A helical minibinder against cytidine deaminase

The binder covered a patch of a Synergistales cytidine deaminase made up of one face of a helix, the aromatic-rich loop after it, and neighboring strands and loops. It had 64 residues and two helices, with the second making most of the contacts. All structures and effects on binding here were computed, and none has been tested experimentally.

Target sequence: MKKTEDKSPKWAFSAISPLRLLKEAREAQYYSYSPYSHFPVGAALLLGNNEVIKGCNVENASYGMALCAERNVIAQMVALGKKDPQAIAIVGKIGTPCYPCGACLQVMWEFNPDMILVFEKENNKAETMLLRNLLPYPFSREGMKDE

Starting binder: QSFYKKQLEKGIKYSKEQIKKQKKRIKYYEKLGDSEENVYMLESIKAYLKFFERDLKILEELIQ

The two are predicted to dock like this:
């Protein structure tokens, strides 16, 4: 039996709360380019040095060319020469968790399978989840080796 | 083209609906206490409203 009933990982980041990281994500959402779906998404990525990278989704008339908010902030992190993501807050509709798709989960897994994901919930609380618990069959270097 | 214009018109209607909905939510949350969670939600709704106000403007320019 998995320990999936204990879904709330410990928040170990004293410099910023889950609600404050969600606020950063909501600020980034303002800049979303989502004229086709009308579904803006904002993201805020916390790095190991307490820096926060903010980003949003960027749609395209050809939906396959769209860039999600999660990949946006990861791409920015890499472009800044960083590779140590610790947590990400993701917002969409008010009071509804904006869960990433499997592709976005896999992109985040590449850099830190133990990232904490932060979502907004209807009950006025931040919801936290461990990335490792959300992706049952990740593609990773660990999965390719016994070590 | 007719399909593109229809998508913009749907977006305009949706944005107007969201503006109305979020303004109503703001009035509700303004009457609640100042718990950290309520302050967060009020700020979050205000930010979300601002997105739709900006998006409506962009969509109205694009349809012209």
């Amino acid at each position: 039996m998995k320990k999936t009933e204990d879904k709330s990982p410990k928040w170990a980041f004293s410099a910023i709360s889950p609600l404050r990281l969600l606020k950063e994500a909501r600020e980034a959402q303002y800049y979303s380019y989502s004229p086709y779906s009308h579904f803006p998404v904002g993201a805020a990525l916390l790095l190991g040095n307490n820096e926060v990278i903010k980003g949003c989704n960027v749609e395209n008339a050809s939906y396959g060319m769209a860039l999600c908010a999660e990949r946006n902030v990861i791409a920015q992190m890499v472009a800044l020469g960083k590779k140590d993501p610790q947590a990400i807050a993701i917002v969409g509709k008010i009071g509804t968790p904006c869960y990433p798709c499997g592709a976005c989960l896999q992109v985040m897994w590449e850099f830190n399978p133990d990232m904490i994901l932060v979502f907004e919930k209807e009950n006025n609380k931040a919801e936290t989840m461990l990335l490792r618990n959300l992706l049952p069959y990740p593609f990773s270097r660990e999965g390719m080796k016994d070590e | 083209q007719s399909f593109y214009k229809k998508q913009l018109e749907k977006g305009i209607k949706y944005s107007k609906e969201q503006i109305k909905k979020q303004k109503k939510r703001i009035k509700y949350y303004e009457k609640l206490g100042d718990s950290e969670e309520n302050v967060y939600m009020l700020e979050s709704i205000k930010a979300y409203l601002k997105f739709f106000e900006r998006d409506l403007k962009i969509l109205e320019e694009l349809i012209q």

Each trial modified the baseline, meaning the best design up to that point. Replacements always refer to binder residues.

Trial 1 made Tyr29→Met/Glu36→Gln/Asp55→Leu. Tyr29 had hydrogen-bonded to target Asn124, Glu36 lay against target Leu19, and Asp55 grazed target His38. The combination was predicted to impair binding severely, and no reliable pose emerged. Methionine cannot replace the tyrosine hydroxyl, but the blame could not be assigned to any one replacement.

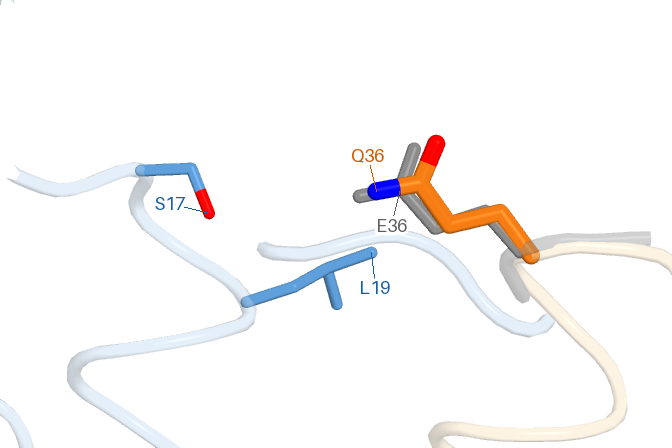
Glu36→Gln, overlaid on the baseline pose near target Ser17 and Leu19, with the old side chain gray, the new one orange and target residues blue. Only one of the repeated predictions is pictured each time, with dashes for its possible hydrogen bonds; the text goes by what most predictions agree on, which may be fewer bonds.

Trial 2 made Gln7→Phe/Phe51→Trp/Asp55→Asn. Gln7 and Asp55 had only brushed target His38, while Phe51 rested on target Tyr30, Ser32 and Pro40. Versus the baseline, predicted binding was about the same. Phe7 met target Tyr36, and Trp51 extended to target Ser34 and His38 and bonded to the Ser32 backbone. Lost hydrogen bonds to target Asn124 and Arg26 may have offset these gains.

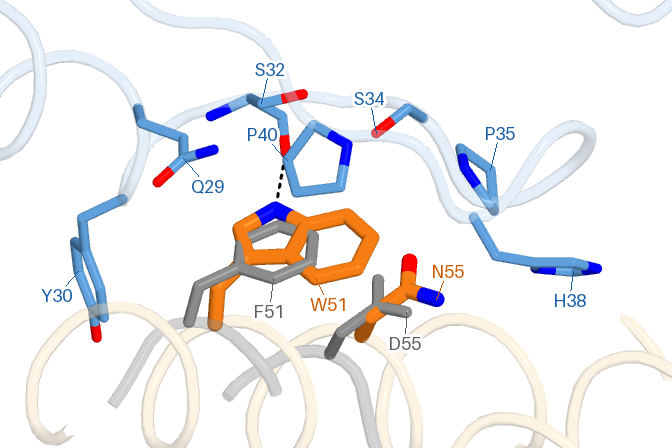
Phe51→Trp/Asp55→Asn with target Tyr30, Ser32, Ser34, His38 and Pro40.

Trial 3 made Gly11→Lys/Asn38→His/Asp55→Lys. Gly11 and Asp55 had skimmed target His38, and binder Asn38 had hydrogen-bonded to target Asn124. Modeled engagement of the target waned. Both lysines reached target His38, and Lys55 also bonded to the target's Ser34 backbone, but the new histidine hardly met Asn124. Losing that bond, along with packing on target Glu120 and Arg26, perhaps outweighed the additions.

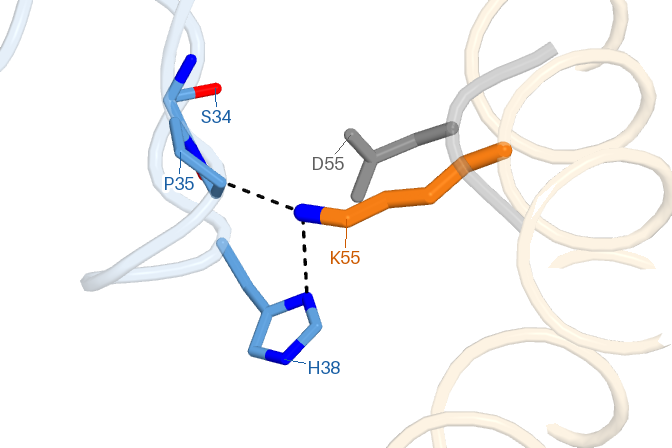
Asp55→Lys with target Ser34, Pro35 and His38.

Trial 4 made Asp55→Asn/Leu62→Met, changing a marginal neighbor of target His38 and a leucine with no steady contact. The variant likely ranked alongside the baseline as a binder, so the starting design stayed. Met62 reached target Pro35, but binder Ser44 lost its hydrogen bonds to target Arg26 and Glu120, possibly an even trade.

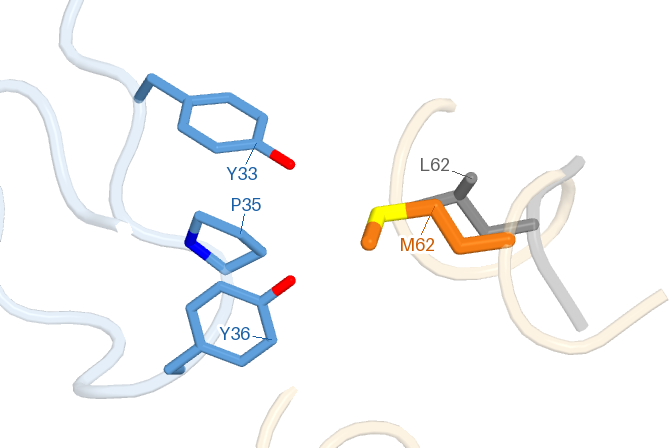
Leu62→Met with target Tyr33, Pro35 and Tyr36.

Trial 5 made Tyr29→Glu/Glu36→Met/Glu37→Asn. Tyr29 and Glu37 had both contacted target Asn124, and Glu36 touched target Leu19. These replacements greatly weakened computed binding, and the binder could not be placed with confidence. As in trial 1, Tyr29 and Glu36 changed together, suggesting that at least one helped seat this end of the binder.

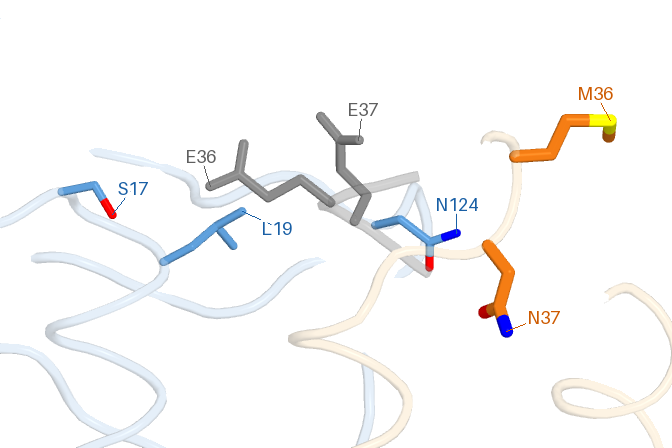
Glu36→Met/Glu37→Asn, overlaid on the baseline pose near target Ser17, Leu19 and Asn124.

Trial 6 made Glu36→Val/Asn38→Gln/Tyr48→Glu. Glu36 and Asn38 had met target Leu19 and Asn124 respectively, and Tyr48 lay across target Gln29, Lys93 and Ile94. Against the baseline, the variant was predicted to bind far worse, with no dependable pose. Exchanging a broad ring for a carboxylate beside an isoleucine was a plausible cause, although Glu36 had again changed too.

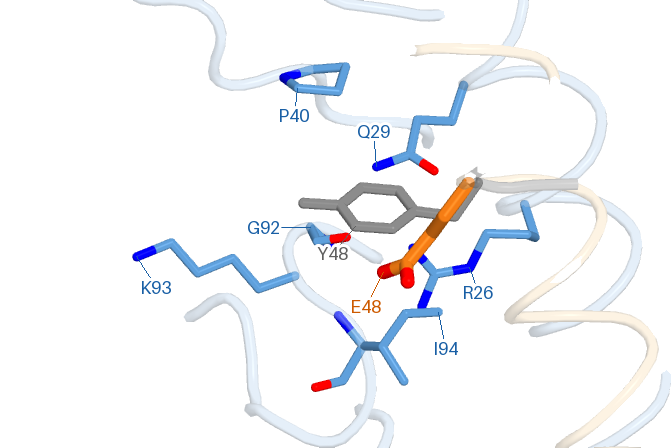
Tyr48→Glu, overlaid on the baseline pose among target Gln29, Pro40, Lys93 and Ile94.

Trial 7 made Ala47→Ile/Lys50→Arg, where the old residues touched Arg26 and Tyr30, respectively, on the target helix. Computed engagement intensified, and this became the baseline. Ile47 spanned target Arg26 and Glu27, while Arg50 stayed on Tyr30. The larger nonpolar side chain may have covered the aliphatic stems of those charged residues, and a guanidinium group suits an aromatic face. The gain came despite binder Ser44 losing its hydrogen bonds.

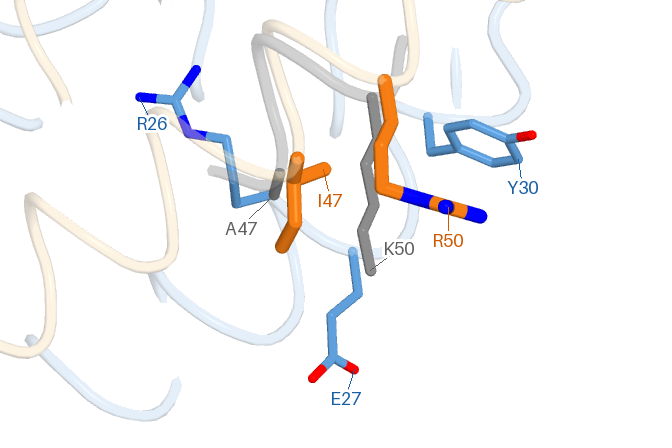
Ala47→Ile/Lys50→Arg with target Arg26, Glu27 and Tyr30.

Trial 8 made Met41→Gln/Ser44→Tyr/Ile47→Asp. Met41 had leaned on target Glu120 and Asn124, Ser44 on Arg26, and Ile47 on Arg26 and Glu27. The variant likely ranked far below the baseline as a binder, and its placement was uncertain. Tyrosine may have been too bulky for position 44, and aspartate would have put negative charge near target Glu27.

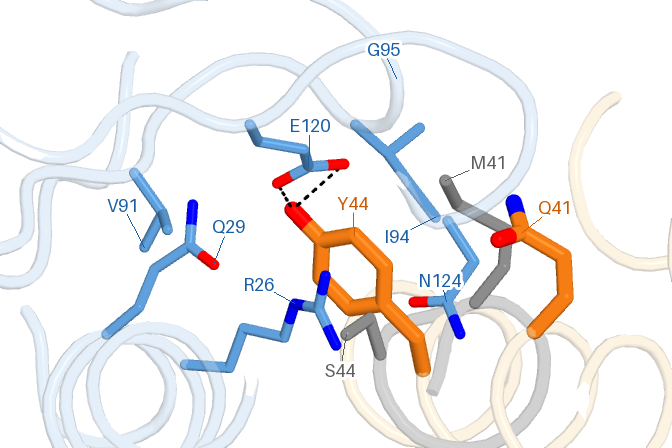
Met41→Gln/Ser44→Tyr with target Arg26, Ile94, Glu120 and Asn124.

Trial 9 made Ser44→Ala/Asp55→Asn/Leu62→Met. Ser44 had sat against target Arg26, Asp55 now hydrogen-bonded to target His38, and Leu62 had no stable partner. The set was predicted to improve binding and was carried forward. Ala44 kept the Arg26 contact, Met62 lay on target Pro35 and Tyr36, and binder Tyr4 and Gln7 gained bonds to the target backbone. Alanine favors helices and removed a hydroxyl no longer bonded to the target. The other two replacements had been neutral in trial 4, which pointed toward Ala44, though the background differed.

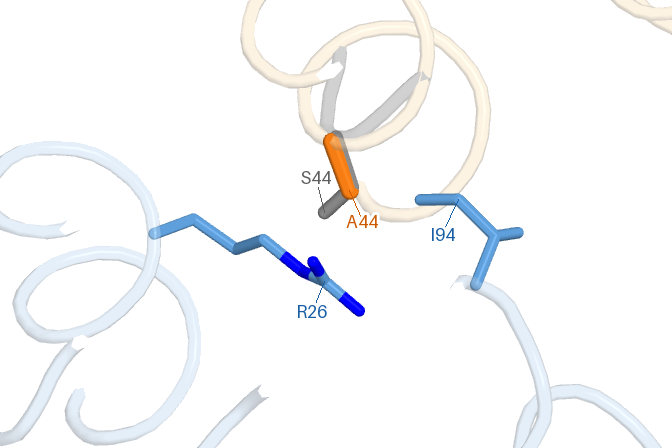
Ser44→Ala with target Arg26 and Ile94.

Trial 10 made Arg25→Gln/Glu43→Met/Arg54→Gln. Arg25 had rested on target Ile94, Glu43 grazed target Lys23, and Arg54 lay on target Tyr30 while bonding to its backbone and that of Ser32. Predicted binding was far worse than the baseline's. Met43 gained packing on target Lys23 and Arg26, but Gln25 lost contact and Gln54 only hydrogen-bonded to Tyr30. Glutamine apparently lacked the reach of the arginines.

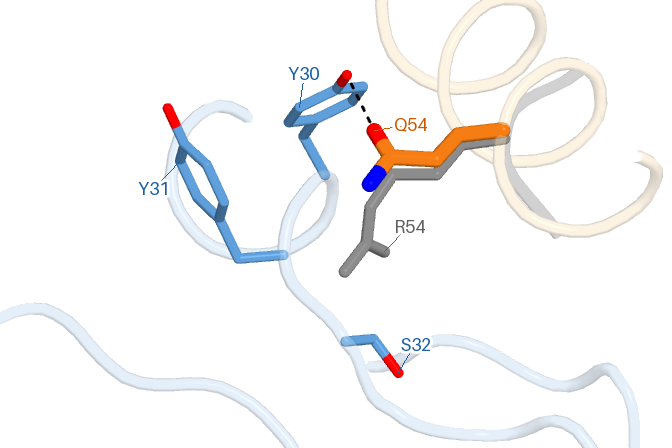
Arg54→Gln with target Tyr30, Tyr31 and Ser32.

Trial 11 made Tyr4→Trp/Asn55→Arg/Glu61→Arg. Tyr4 had touched target Ala61 and bonded to its backbone, Asn55 skimmed target Ser34, Pro35 and His38, and Glu61 had no regular partner. Engagement was predicted to wane. Trp4 and Arg61 made no lasting contact. Arg55 bonded to target His38, but binder Leu59 came off target Pro35. As with lysine earlier, a long cation at 55 may have fitted poorly despite its hydrogen bond.

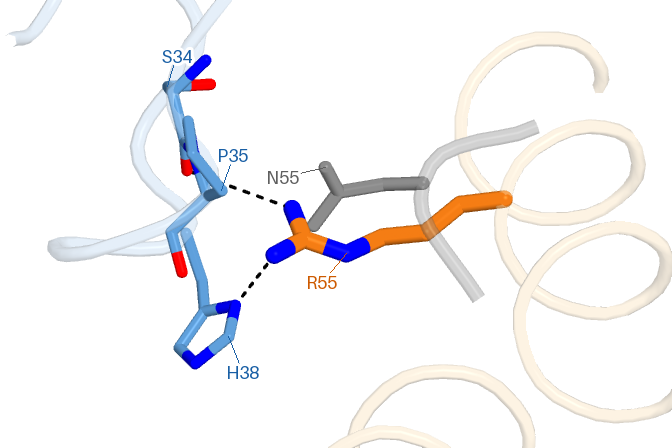
Asn55→Arg with target Ser34, Pro35 and His38.

Trial 12 made Gln7→Trp/Glu43→Trp/Ile47→Ser. Gln7 had lain on target Tyr36 and bonded to its backbone, Glu43 brushed target Lys23, and Ile47 by now covered target Arg26, Glu27 and Tyr30. As a binder, this variant likely fell far below the baseline. Trp7 stayed on Tyr36 and Trp43 spread along the target helix, but Ser47 retained only Arg26. Lost nonpolar coverage at 47 was a plausible cost, as was lost contact with target Leu19.

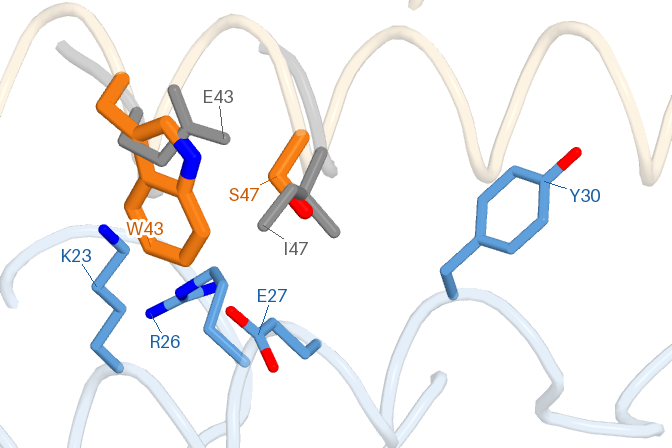
Glu43→Trp/Ile47→Ser with target Lys23, Arg26, Glu27 and Tyr30.

Trial 13 made Tyr40→Phe/Arg50→Gln/Phe52→Tyr. Tyr40 had nestled among target Leu19, Leu22, Lys23 and Arg26, hydrogen-bonded to Glu120. Arg50 lay on target Tyr30, and Phe52 grazed target His38 and Pro40. Predicted binding suffered. Gln50 kept its contact and Tyr52 bonded to the target's His38 backbone, but Phe40 touched only target Asn124. The missing hydroxyl may have been what held the ring in place.

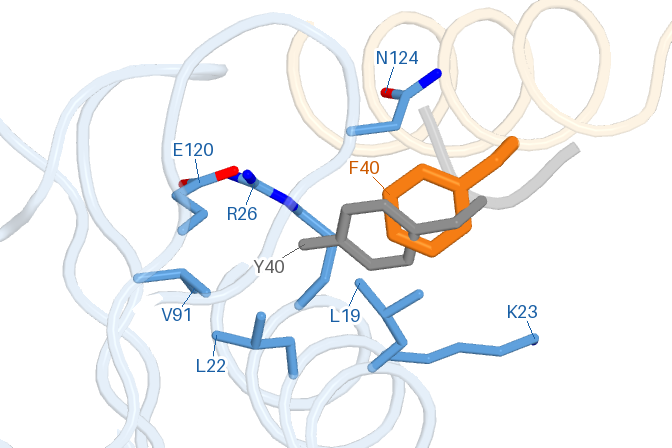
Tyr40→Phe with target Leu19, Leu22, Lys23, Arg26, Glu120 and Asn124.

Trial 14 made Tyr4→Arg/Phe52→Ile/Asn55→Leu. Tyr4 had engaged target Ala61, while Phe52 and Asn55 lightly touched the target loop around His38. Compared with the baseline, the variant was expected to bind worse. Arg4 preserved the Ala61 interactions and Leu55 settled on target Pro35 and His38, whereas Ile52 lost contact and binder Tyr40 left target Arg26. These modest shifts did not clearly explain the decline.

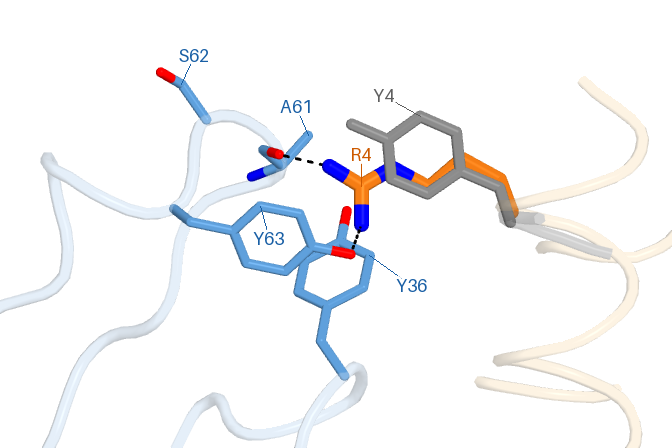
Tyr4→Arg with target Tyr36, Ala61, Ser62 and Tyr63.

Trial 15 made Ile47→Met/Tyr48→His/Arg54→Lys. Ile47 had covered target Arg26, Glu27 and Tyr30, Tyr48 spanned target Gln29, Pro40, Lys93 and Ile94, and Arg54 gripped the target backbone at Tyr30 and Ser32. Modeled engagement waned sharply. His48 formed hydrogen bonds to target Arg26, Gln29 and Gly92 but gave up Pro40 and Lys93. Met47 lost Glu27, and Lys54 lost Ser32. The new polar contacts apparently could not repay these losses.

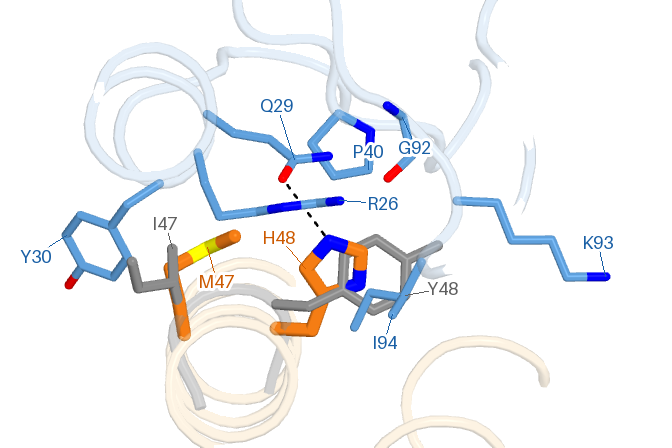
Ile47→Met/Tyr48→His with target Arg26, Gln29, Tyr30, Pro40, Gly92, Lys93 and Ile94.

Trial 16 made Tyr4→Trp/Gln7→Phe/Leu49→Lys. Tyr4 and Gln7 had bonded to the target backbone at Ala61 and Tyr36 respectively, and Leu49 had no consistent contact. The variant likely ranked above the baseline as a binder and replaced it. Both backbone bonds disappeared, but Trp4 and Phe7 now lay together on target Tyr36, while Lys49 stayed clear of the target. Each ring had appeared separately in a trial that brought no gain, so they may have worked as a pair, although a contribution from Lys49 could not be excluded.

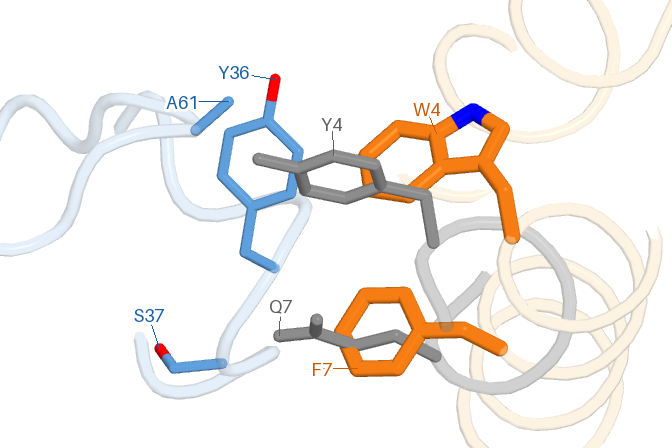
Tyr4→Trp/Gln7→Phe with target Tyr36, Ser37 and Ala61.

That design was the best overall, with a confidently modeled interface and far better predicted binding than the start. It carried Tyr4→Trp/Gln7→Phe/Ser44→Ala/Ala47→Ile/Leu49→Lys/Lys50→Arg/Asp55→Asn/Leu62→Met.

Final binder: QSFWKKFLEKGIKYSKEQIKKQKKRIKYYEKLGDSEENVYMLEAIKIYKRFFERNLKILEEMIQ

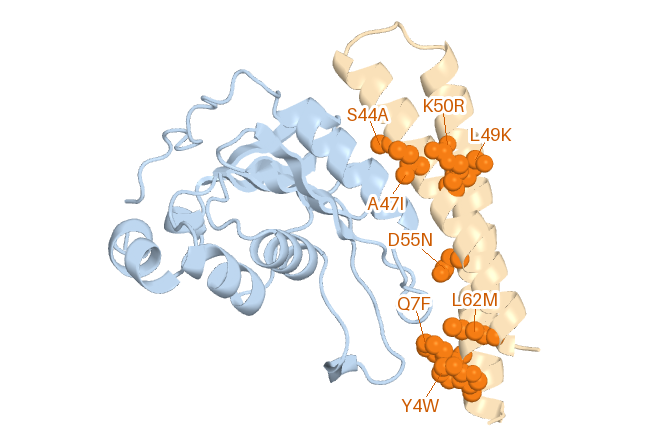
The final complex, with the target pale blue, the binder pale orange and side chains that differ from the start as orange spheres.

Because replacements always came in groups, the preferences at single positions remain inferences. Along the target helix, the predictions favored tyrosine at binder position 40, bonded to target Glu120, a small residue at 44 against Arg26, a branched hydrophobe at 47, and arginines at 50 and 54 on Tyr30. They favored keeping binder Tyr48 and Arg25 on target Ile94, and binder Phe51 on target Pro40. Around target Pro35 and Tyr36, they favored aromatics at 4 and 7 and methionine at 62.

The predictions disfavored changing binder Tyr29 and Glu36 together, bulk at 43 or 44, small polar or acidic residues at 47 or 48, and long cations or leucine at 55. On this surface, close nonpolar and aromatic packing generally fared better in the models than additional hydrogen bonds.